The target is a DNA-binding protein from Hyphomicrobiales, possibly just one domain of it.

Target sequence: MSETQKLLREIEEFVRVSPMSETTFGRKAVNDGKLVPRLRAGGSVTLEKAADIRRFIAANAATVAGHSPAVSANRDAEITGGAA

Starting nanobody, numbered sequentially along the chain: QVQLQESGGGLVQAGGSLRLSCAASGRTDSIFAMGWFRQAPGKEREFVAAITSSLGLTKYVDSVKGRFTISRDNSKNTVYLEMNSLKPEDTAVYYCGAQVKPDGKVDDINGYDYWGQGTQVTVSS

Predicted structure:
Amino acid sequence: MSETQKLLREIEEFVRVSPMSETTFGRKAVNDGKLVPRLRAGGSVTLEKAADIRRFIAANAATVAGHSPAVSANRDAEITGGAA
Amino acid sequence: QVQLQESGGGLVQAGGSLRLSCAASGRTDSIFAMGWFRQAPGKEREFVAAITSSLGLTKYVDSVKGRFTISRDNSKNTVYLEMNSLKPEDTAVYYCGAQVKPDGKVDDINGYDYWGQGTQVTVSS
Repeated sequence: MSETQKLLREIEEFVRVSPMSETTFGRKAVNDGKLVPRLRAGGSVTLEKAADIRRFIAANAATVAGHSPAVSANRDAEITGGAA
Repeated sequence: QVQLQESGGGLVQAGGSLRLSCAASGRTDSIFAMGWFRQAPGKEREFVAAITSSLGLTKYVDSVKGRFTISRDNSKNTVYLEMNSLKPEDTAVYYCGAQVKPDGKVDDINGYDYWGQGTQVTVSS
């Protein structure tokens, strides 16, 4: 799996659990509402943009996971909590 | 093709706990997310919780937040639902589902392509 395909998979998983649309994700993460369809069509992003996207996912996954004190300090095993 | 098998259902008193398991087999590399839904008698099947395959991101329906925890065993493609502080309204058949398409939302029942047989959870008062 290429690095672009890996990044696209991460975006797809985040959008899947988020109230956010793909268009909104692209606009908020990198100011590009067509990010996701472009990646699916075989487009790419710079390493800097890829890092920005991953930082956005990490920052917003904690919010989507909720406020539960039972969260295991985000140890990589799982992200608990959810959107709603 | 993906096969899903649930286990861990049973009868428990209100305030009690159960842990459900869902083992996926077959083309498990195609799975983007696995989720739990439940169906009470006379009601439609409703979303409970889901977890994504690669990042392990989770989502819960509001009525179970803080009480239920979804997790996975990445080496076996098994997803667990730990249910604590159970209430009589949690009584239902619990179904495990899998999403194998790249788009969709984990709480959309129509986005699930494969389902298990269901396991009964009964919470007595």

All structures and binding effects here are computational predictions, with no experimental measurement behind them.

Q: What does Q99S+G104T do to the starting nanobody? In its CDR3, Q99 hydrogen-bonds to the target's R16, and G104 only grazes that arginine.

A: The pair is predicted to be damaging, so the starting design remains the running best. S99 keeps a hydrogen bond to R16 and T104 bonds to it too, but the pose shifts and the binder's P102 loses its backbone bond there. These contacts do not clearly explain the setback, and neither edit can be blamed alone.

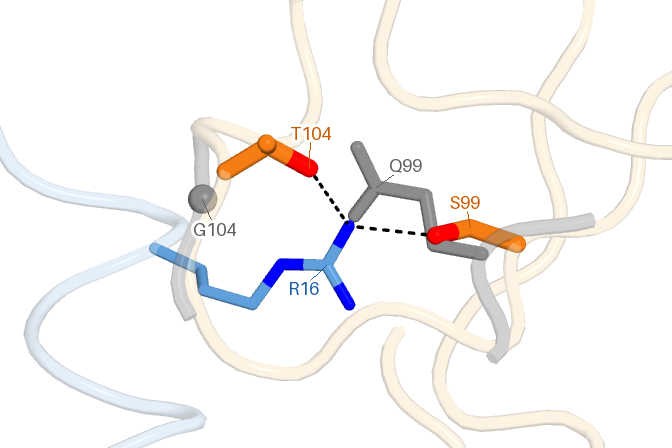
Q99S+G104T beside the target's R16, with old side chains in gray, new ones in orange and target residues in blue. These views use one predicted model apiece and draw its polar contacts as dashes; the text goes by what most predictions agree on, which may be fewer bonds.

Q: How does T52R fare? The binder's T52, in CDR2, sits against the target's E13 and hydrogen-bonds to it.

A: This mutant is predicted to be severely damaging, and no reliable binding arrangement emerges. Arginine might seem a natural partner for glutamate, but it is probably too long for a space that a small threonine fills at close range.

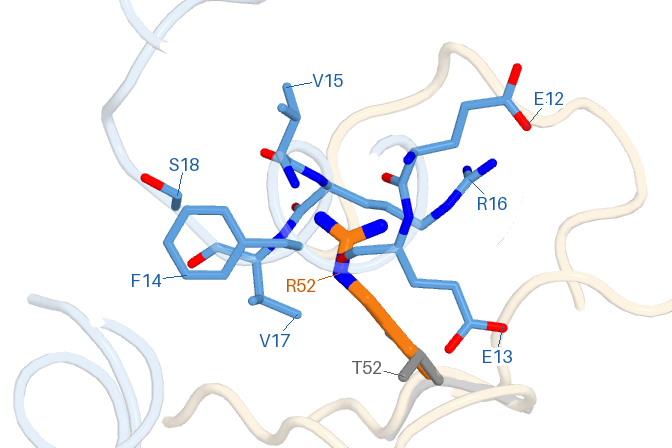
T52R laid onto the earlier pose, with target residues E12 through S18.

Q: What about S54L, two positions along CDR2? S54 hydrogen-bonds to the target's E13 through its backbone.

A: S54L is predicted to be advantageous and becomes the running best. In a shifted pose, L54 keeps the backbone bond and also lies against the target's R9. The likely gain is that leucine covers the nonpolar stem of the arginine without giving up the bond to E13.

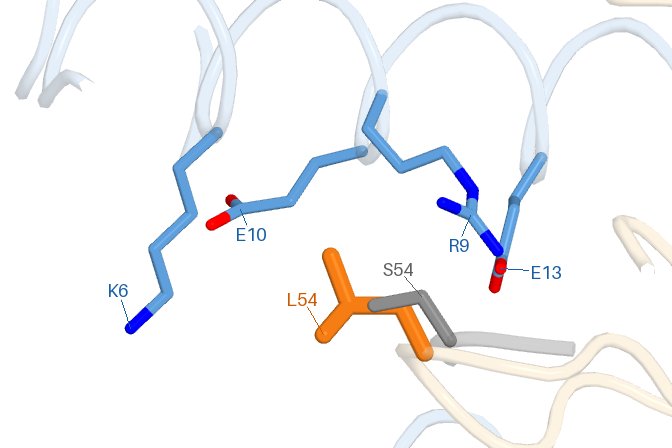
S54L with the target's K6, R9, E10 and E13.

Q: What happens with K105E? This CDR3 lysine rests on the target's R16 and hydrogen-bonds to the backbone of V15, S18 and M20, where a helix gives way to a loop.

A: The charge reversal is predicted to be highly damaging. The pose moves, those bonds vanish, and E105 hardly reaches R16. The end of a helix exposes carbonyl oxygens that favor a positive hydrogen-bond donor, so a negative glutamate is probably repelled where lysine was held.

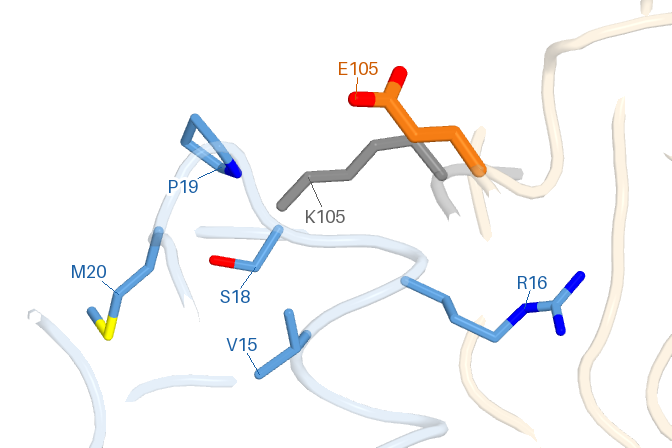
K105E with the target's V15, R16, S18, P19 and M20.

Q: How does D103Y compare with the running best? D103, in CDR3, uses its backbone to hydrogen-bond to the target's R16.

A: It is predicted to be tolerated, with no real change, and is not kept. The pose shifts, yet Y103 makes the same backbone bond, which plausibly explains why so different a side chain matters little here.

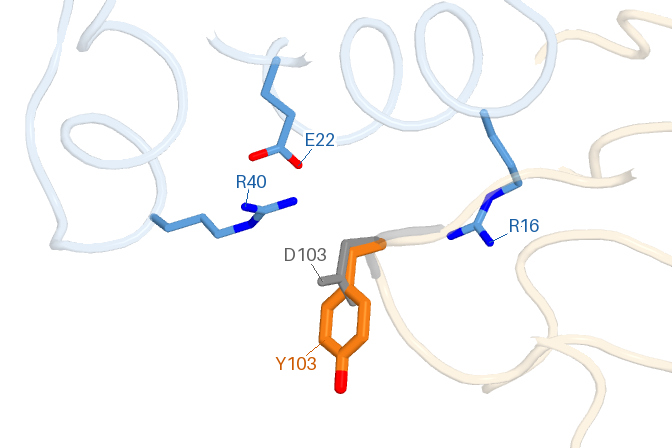
D103Y, with the old binder laid onto the new pose, near the target's R16, E22 and R40.

Q: What does Q99S do by itself, now in the S54L background? The glutamine it replaces hydrogen-bonds to the target's R16.

A: Alone, it is predicted to be tolerated, and the running best stands. S99 still bonds to R16. As the pose adjusts, the binder's G104 gains a backbone bond to R16, while its F32 and P102 lose their hold on that residue and its I31 loses a bond to the target's R9. The rearrangement appears to balance out.

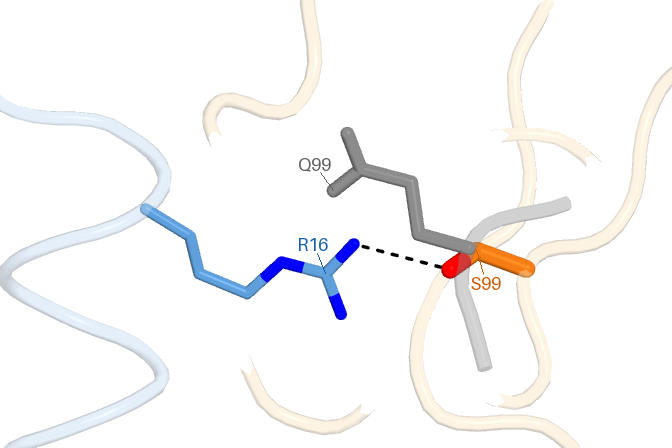
Q99S beside the target's R16.

Q: What comes of S53D+L57I in CDR2? The backbone of S53 bonds to the target's E13, and L57 lies on the target's F14 and V17.

A: Together they are predicted to be damaging. The new isoleucine touches the same nonpolar pair, and D53 keeps the backbone bond while forming a salt bridge with the target's R9. However, D53 also brings a negative charge close to E13. That repulsion may outweigh the bridge, although a poorer fit of isoleucine cannot be excluded.

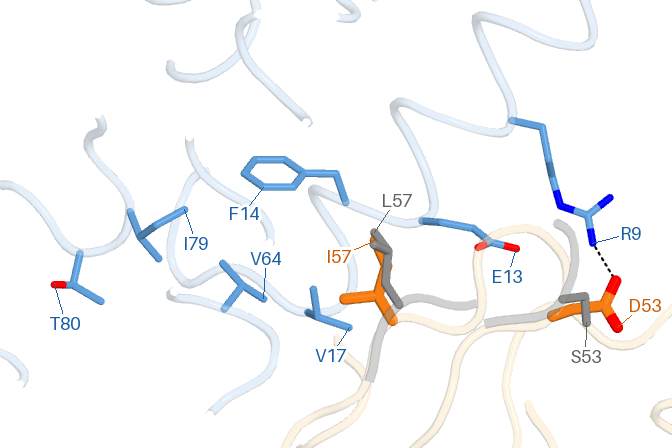
S53D+L57I with target residues including R9, E13, F14 and V17.

Q: And L55R? In CDR2, L55 leans on the target's E10 and makes a backbone hydrogen bond to E13.

A: Arginine here is predicted to be tolerated, leaving the running best as it is. R55 preserves both contacts and adds a salt bridge with E10. The pose shifts, though, and the binder's I31 and D103 lose backbone bonds to the target's R9 and R16, which may cancel the benefit.

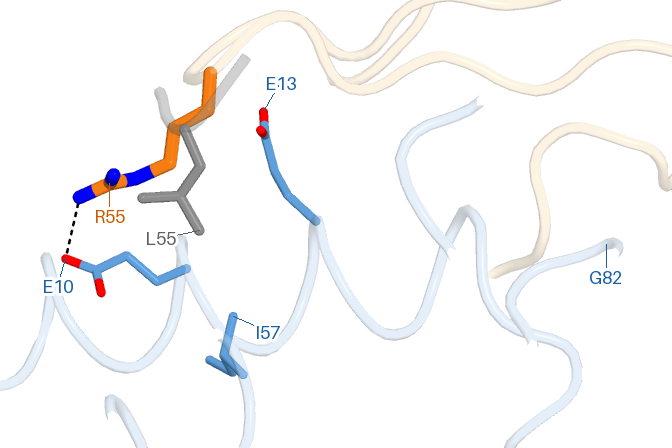
L55R with target residues including E10 and E13.

Q: What is the effect of T52Y+L57D? The binder's T52 fits against and bonds to the target's E13, while its L57 covers the target's F14 and V17.

A: The combination is predicted to be severely damaging, and the complex cannot be modelled with confidence. Tyrosine may crowd position 52, as arginine seemed to, and aspartate would put a charge on a nonpolar patch. Either could be responsible.

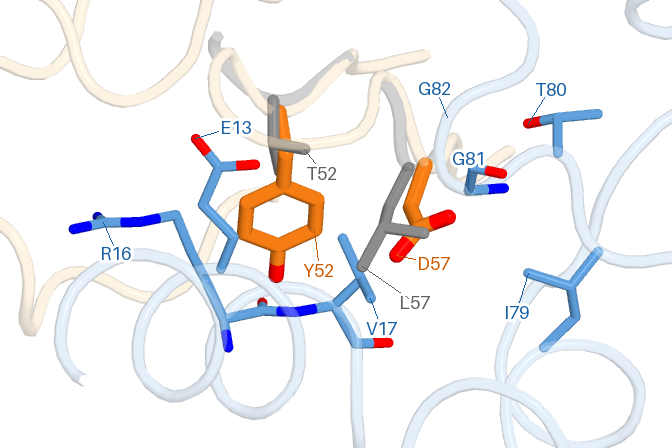
T52Y+L57D laid onto the earlier pose, with target residues including E13, R16 and V17.

Q: Does T58K make a difference? T58, in CDR2, only brushes the target's V17 and A65.

A: The mutant is predicted to be tolerated and is not carried forward. K58 just skims the target's V64, suggesting that this position is too peripheral for the added charge to matter.

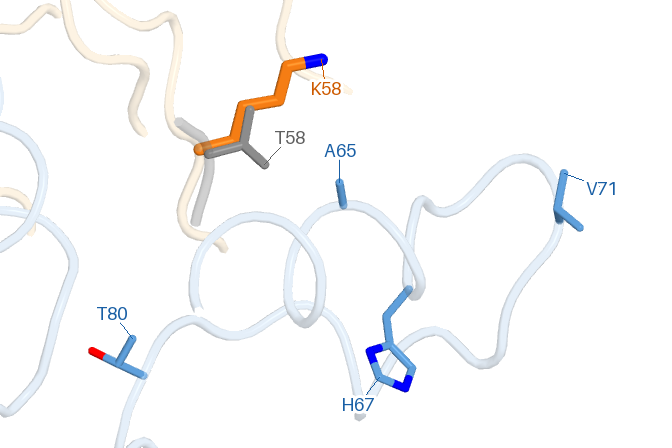
T58K near the target's A65, H67, V71 and T80.

Q: What about its neighbor, K59N? The binder's K59 has only faint contact with the target's V17 and G66.

A: This edit is also predicted to be tolerated, without displacing the running best. After a shift in pose, N59 lightly touches the target's V17 and H67. One weak contact apparently stands in for another.

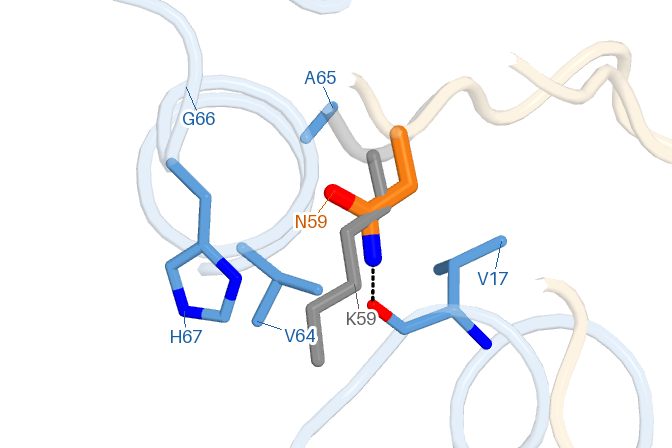
K59N with the target's V17 and V64 through H67.

Q: How does T52R+K59H fare? The edits replace the binder's threonine that bonds to the target's E13 and its lysine that grazes V17 and G66.

A: The mutant is predicted to be highly damaging, with no dependable pose. T52R did the same alone, so it is probably enough to explain the result, and little can be learned about H59.

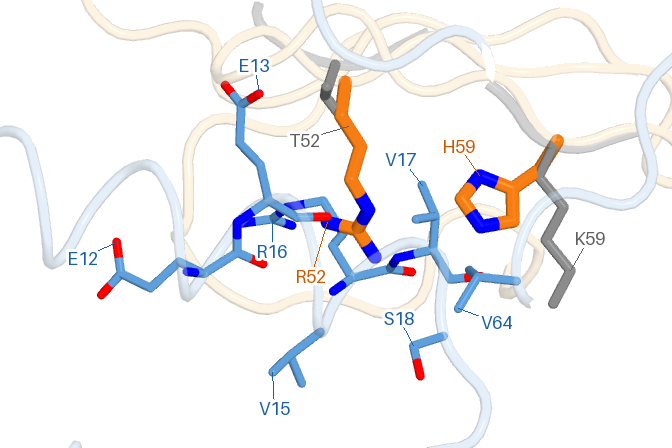
T52R+K59H laid onto the earlier pose, with target residues including E13, R16, V17 and V64.

Q: What does G104T+K105R do in CDR3? G104 scarcely meets the target's R16, while K105 rests on it and bonds to the backbone of V15, S18 and M20.

A: The pair is predicted to be advantageous and joins S54L in the running best. T104 still only grazes R16, but R105 bonds to the backbone of the target's S18 and P19 and lies against the P19 ring. The binder's F32 gains contact with the target's E12 and E13, and its P102 with E12, while its Q99, K101 and D103 lose bonds to R16. Arginine keeps a positive donor at the helix end and offers a broader face to proline, which may help, but the credit cannot be split between the edits.

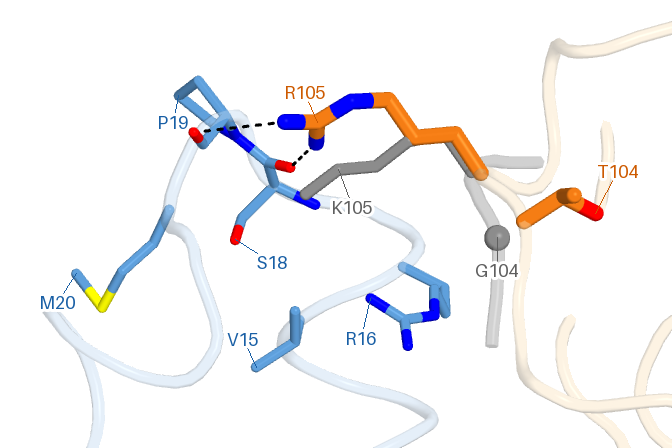
G104T+K105R with the target's V15, R16, S18, P19 and M20.

Q: What follows from F32R+S53W? In CDR1, F32 now spans the target's R9, E12, E13 and R16. In CDR2, S53 hydrogen-bonds to R9 and, through its backbone, to E13.

A: These edits are predicted to be damaging. R32 forms a salt bridge with E12 but sits close to the like charges of R9 and R16. W53 keeps only the backbone bond, and the binder's I31 and L54 also lose their contacts with R9. Repulsion and a looser grip on R9 probably outweigh the bonds CDR3 gains to R16.

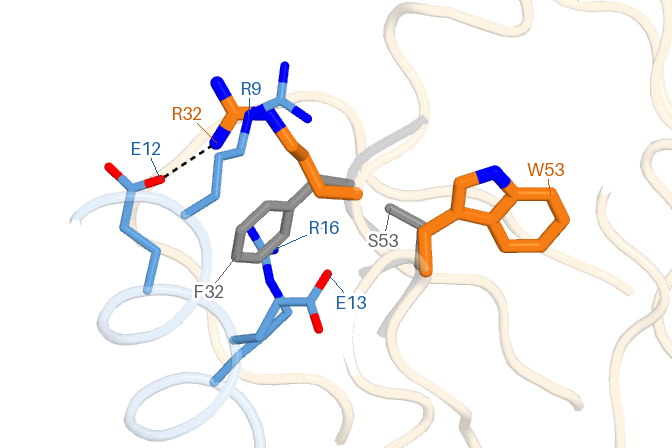
F32R+S53W with the target's R9, E12, E13 and R16.

Q: What about D103L? In the running best, the binder's D103 has only a glancing contact with the target's R16.

A: It is predicted to be strongly damaging. L103 settles against the target's R40, the binder's F32 leaves E12 and E13, and its I31 loses the bond to R9, though CDR3 gains backbone bonds to R16. Leucine may draw the loop into a less favorable arrangement. Since tyrosine was tolerated in an earlier background, lost charge is not a sufficient explanation, and the contacts leave the size of the effect unclear.

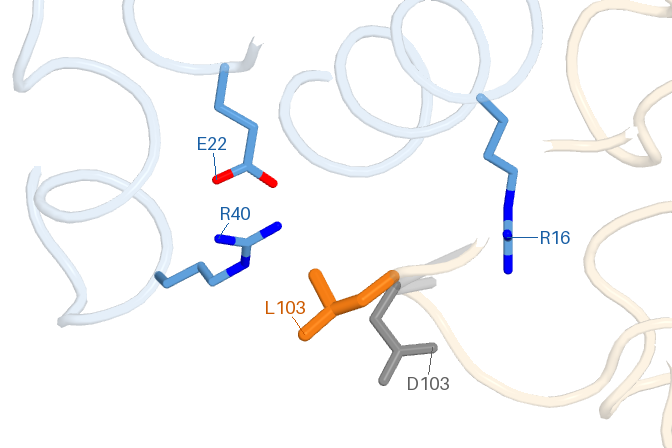
D103L with the target's R16, E22 and R40.

Q: How does F32R+D103N turn out? The binder's F32 lies across the target's R9, E12, E13 and R16, and its D103 just brushes R16.

A: This pairing is predicted to be damaging. R32 again bridges to E12 while crowding the positive R9 and R16, and N103 hydrogen-bonds to the target's R40. The pose shifts, with CDR3 gaining bonds to R16 but losing contact with E12. Both mutants containing F32R fall behind, which points toward charge repulsion, though that edit is never tested alone.

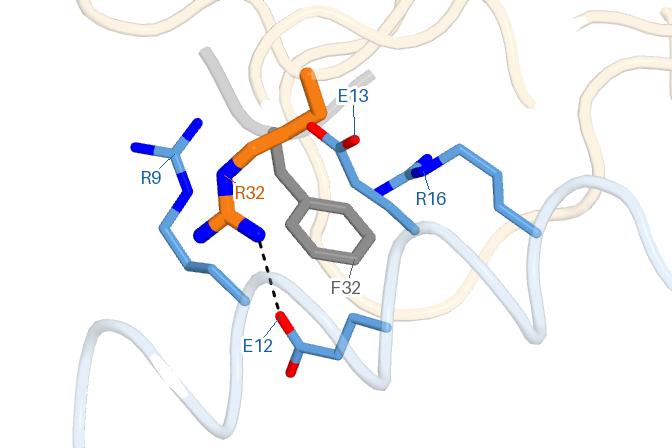
F32R with the target's R9, E12, E13 and R16.

Q: What does T104Y+D107S change? In CDR3, T104 grazes the target's R16, and D107 has no lasting contact with the target.

A: The mutant is predicted to be tolerated, and the running best is unchanged. Y104 also just skims R16 and S107 finds no steady partner, so both side chains probably lie outside the core of the interface.

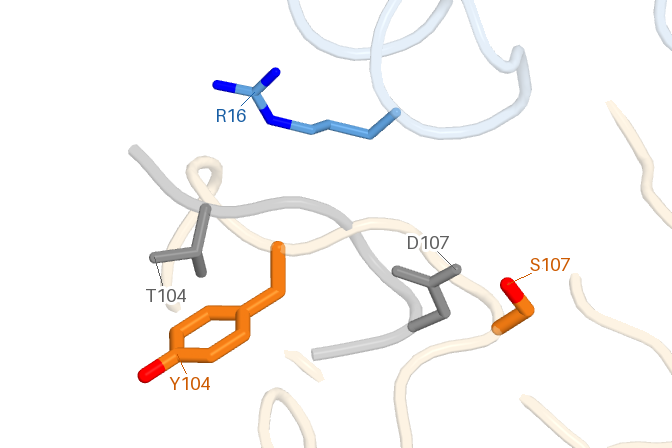
T104Y+D107S near the target's R16.

Q: And Q99M+T104Y? The binder's Q99 no longer makes steady contact with the target, and its T104 only brushes the target's R16.

A: These edits are predicted to be tolerated as well, and neither is kept. M99 forms no stable contact and Y104 remains marginal, which fits the lack of change.

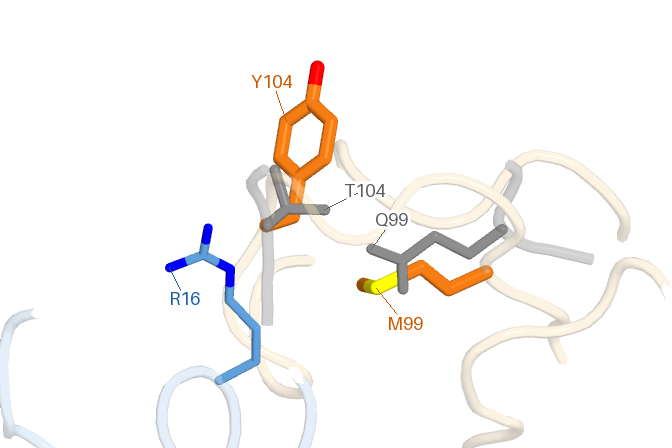
Q99M+T104Y near the target's R16.

The overall best is S54L+G104T+K105R, which has a confidently modelled interface and is predicted to be highly advantageous compared with the starting nanobody.

Final sequence: QVQLQESGGGLVQAGGSLRLSCAASGRTDSIFAMGWFRQAPGKEREFVAAITSLLGLTKYVDSVKGRFTISRDNSKNTVYLEMNSLKPEDTAVYYCGAQVKPDTRVDDINGYDYWGQGTQVTVSS

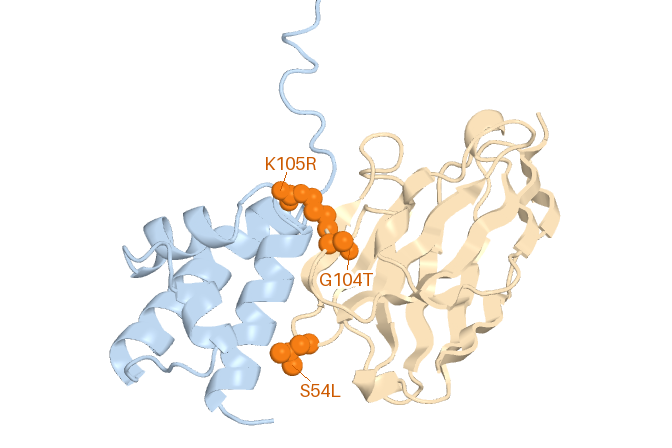
The whole final complex, with the target in pale blue, the binder in pale orange and the side chains that differ from the start as orange spheres.

Q: What does this target want from a binder?

A: The predictions favor a binder that follows the target's helix from R9 to V17 and caps its end. The target's E13 is a hub, held by the binder's T52 and the backbone of positions 53 to 55, and position 52 appears to need a small polar side chain. Around it, the models favor serine at 53 and leucine at 54 against the target's R9, a nonpolar residue at 57 over F14 and V17, and an uncharged aromatic at 32 across the mixed charges of R9, E12, E13 and R16.

In CDR3, the binder's P102 and V106 hold the target's R16 through backbone bonds, and position 105 favors a positive donor for the backbone around S18 and P19, arginine in the best design. Binder positions 58, 59, 99, 104 and 107 look more permissive, although Q99S+G104T shows that combinations can still cost.

The predictions argue against bulk at 52, a negative charge at 105 and leucine at 103. Less certainly, they disfavor charges at 32, 53 and 57. A new salt bridge never brings a predicted gain here, and it looks especially unpromising when a like charge sits beside its partner.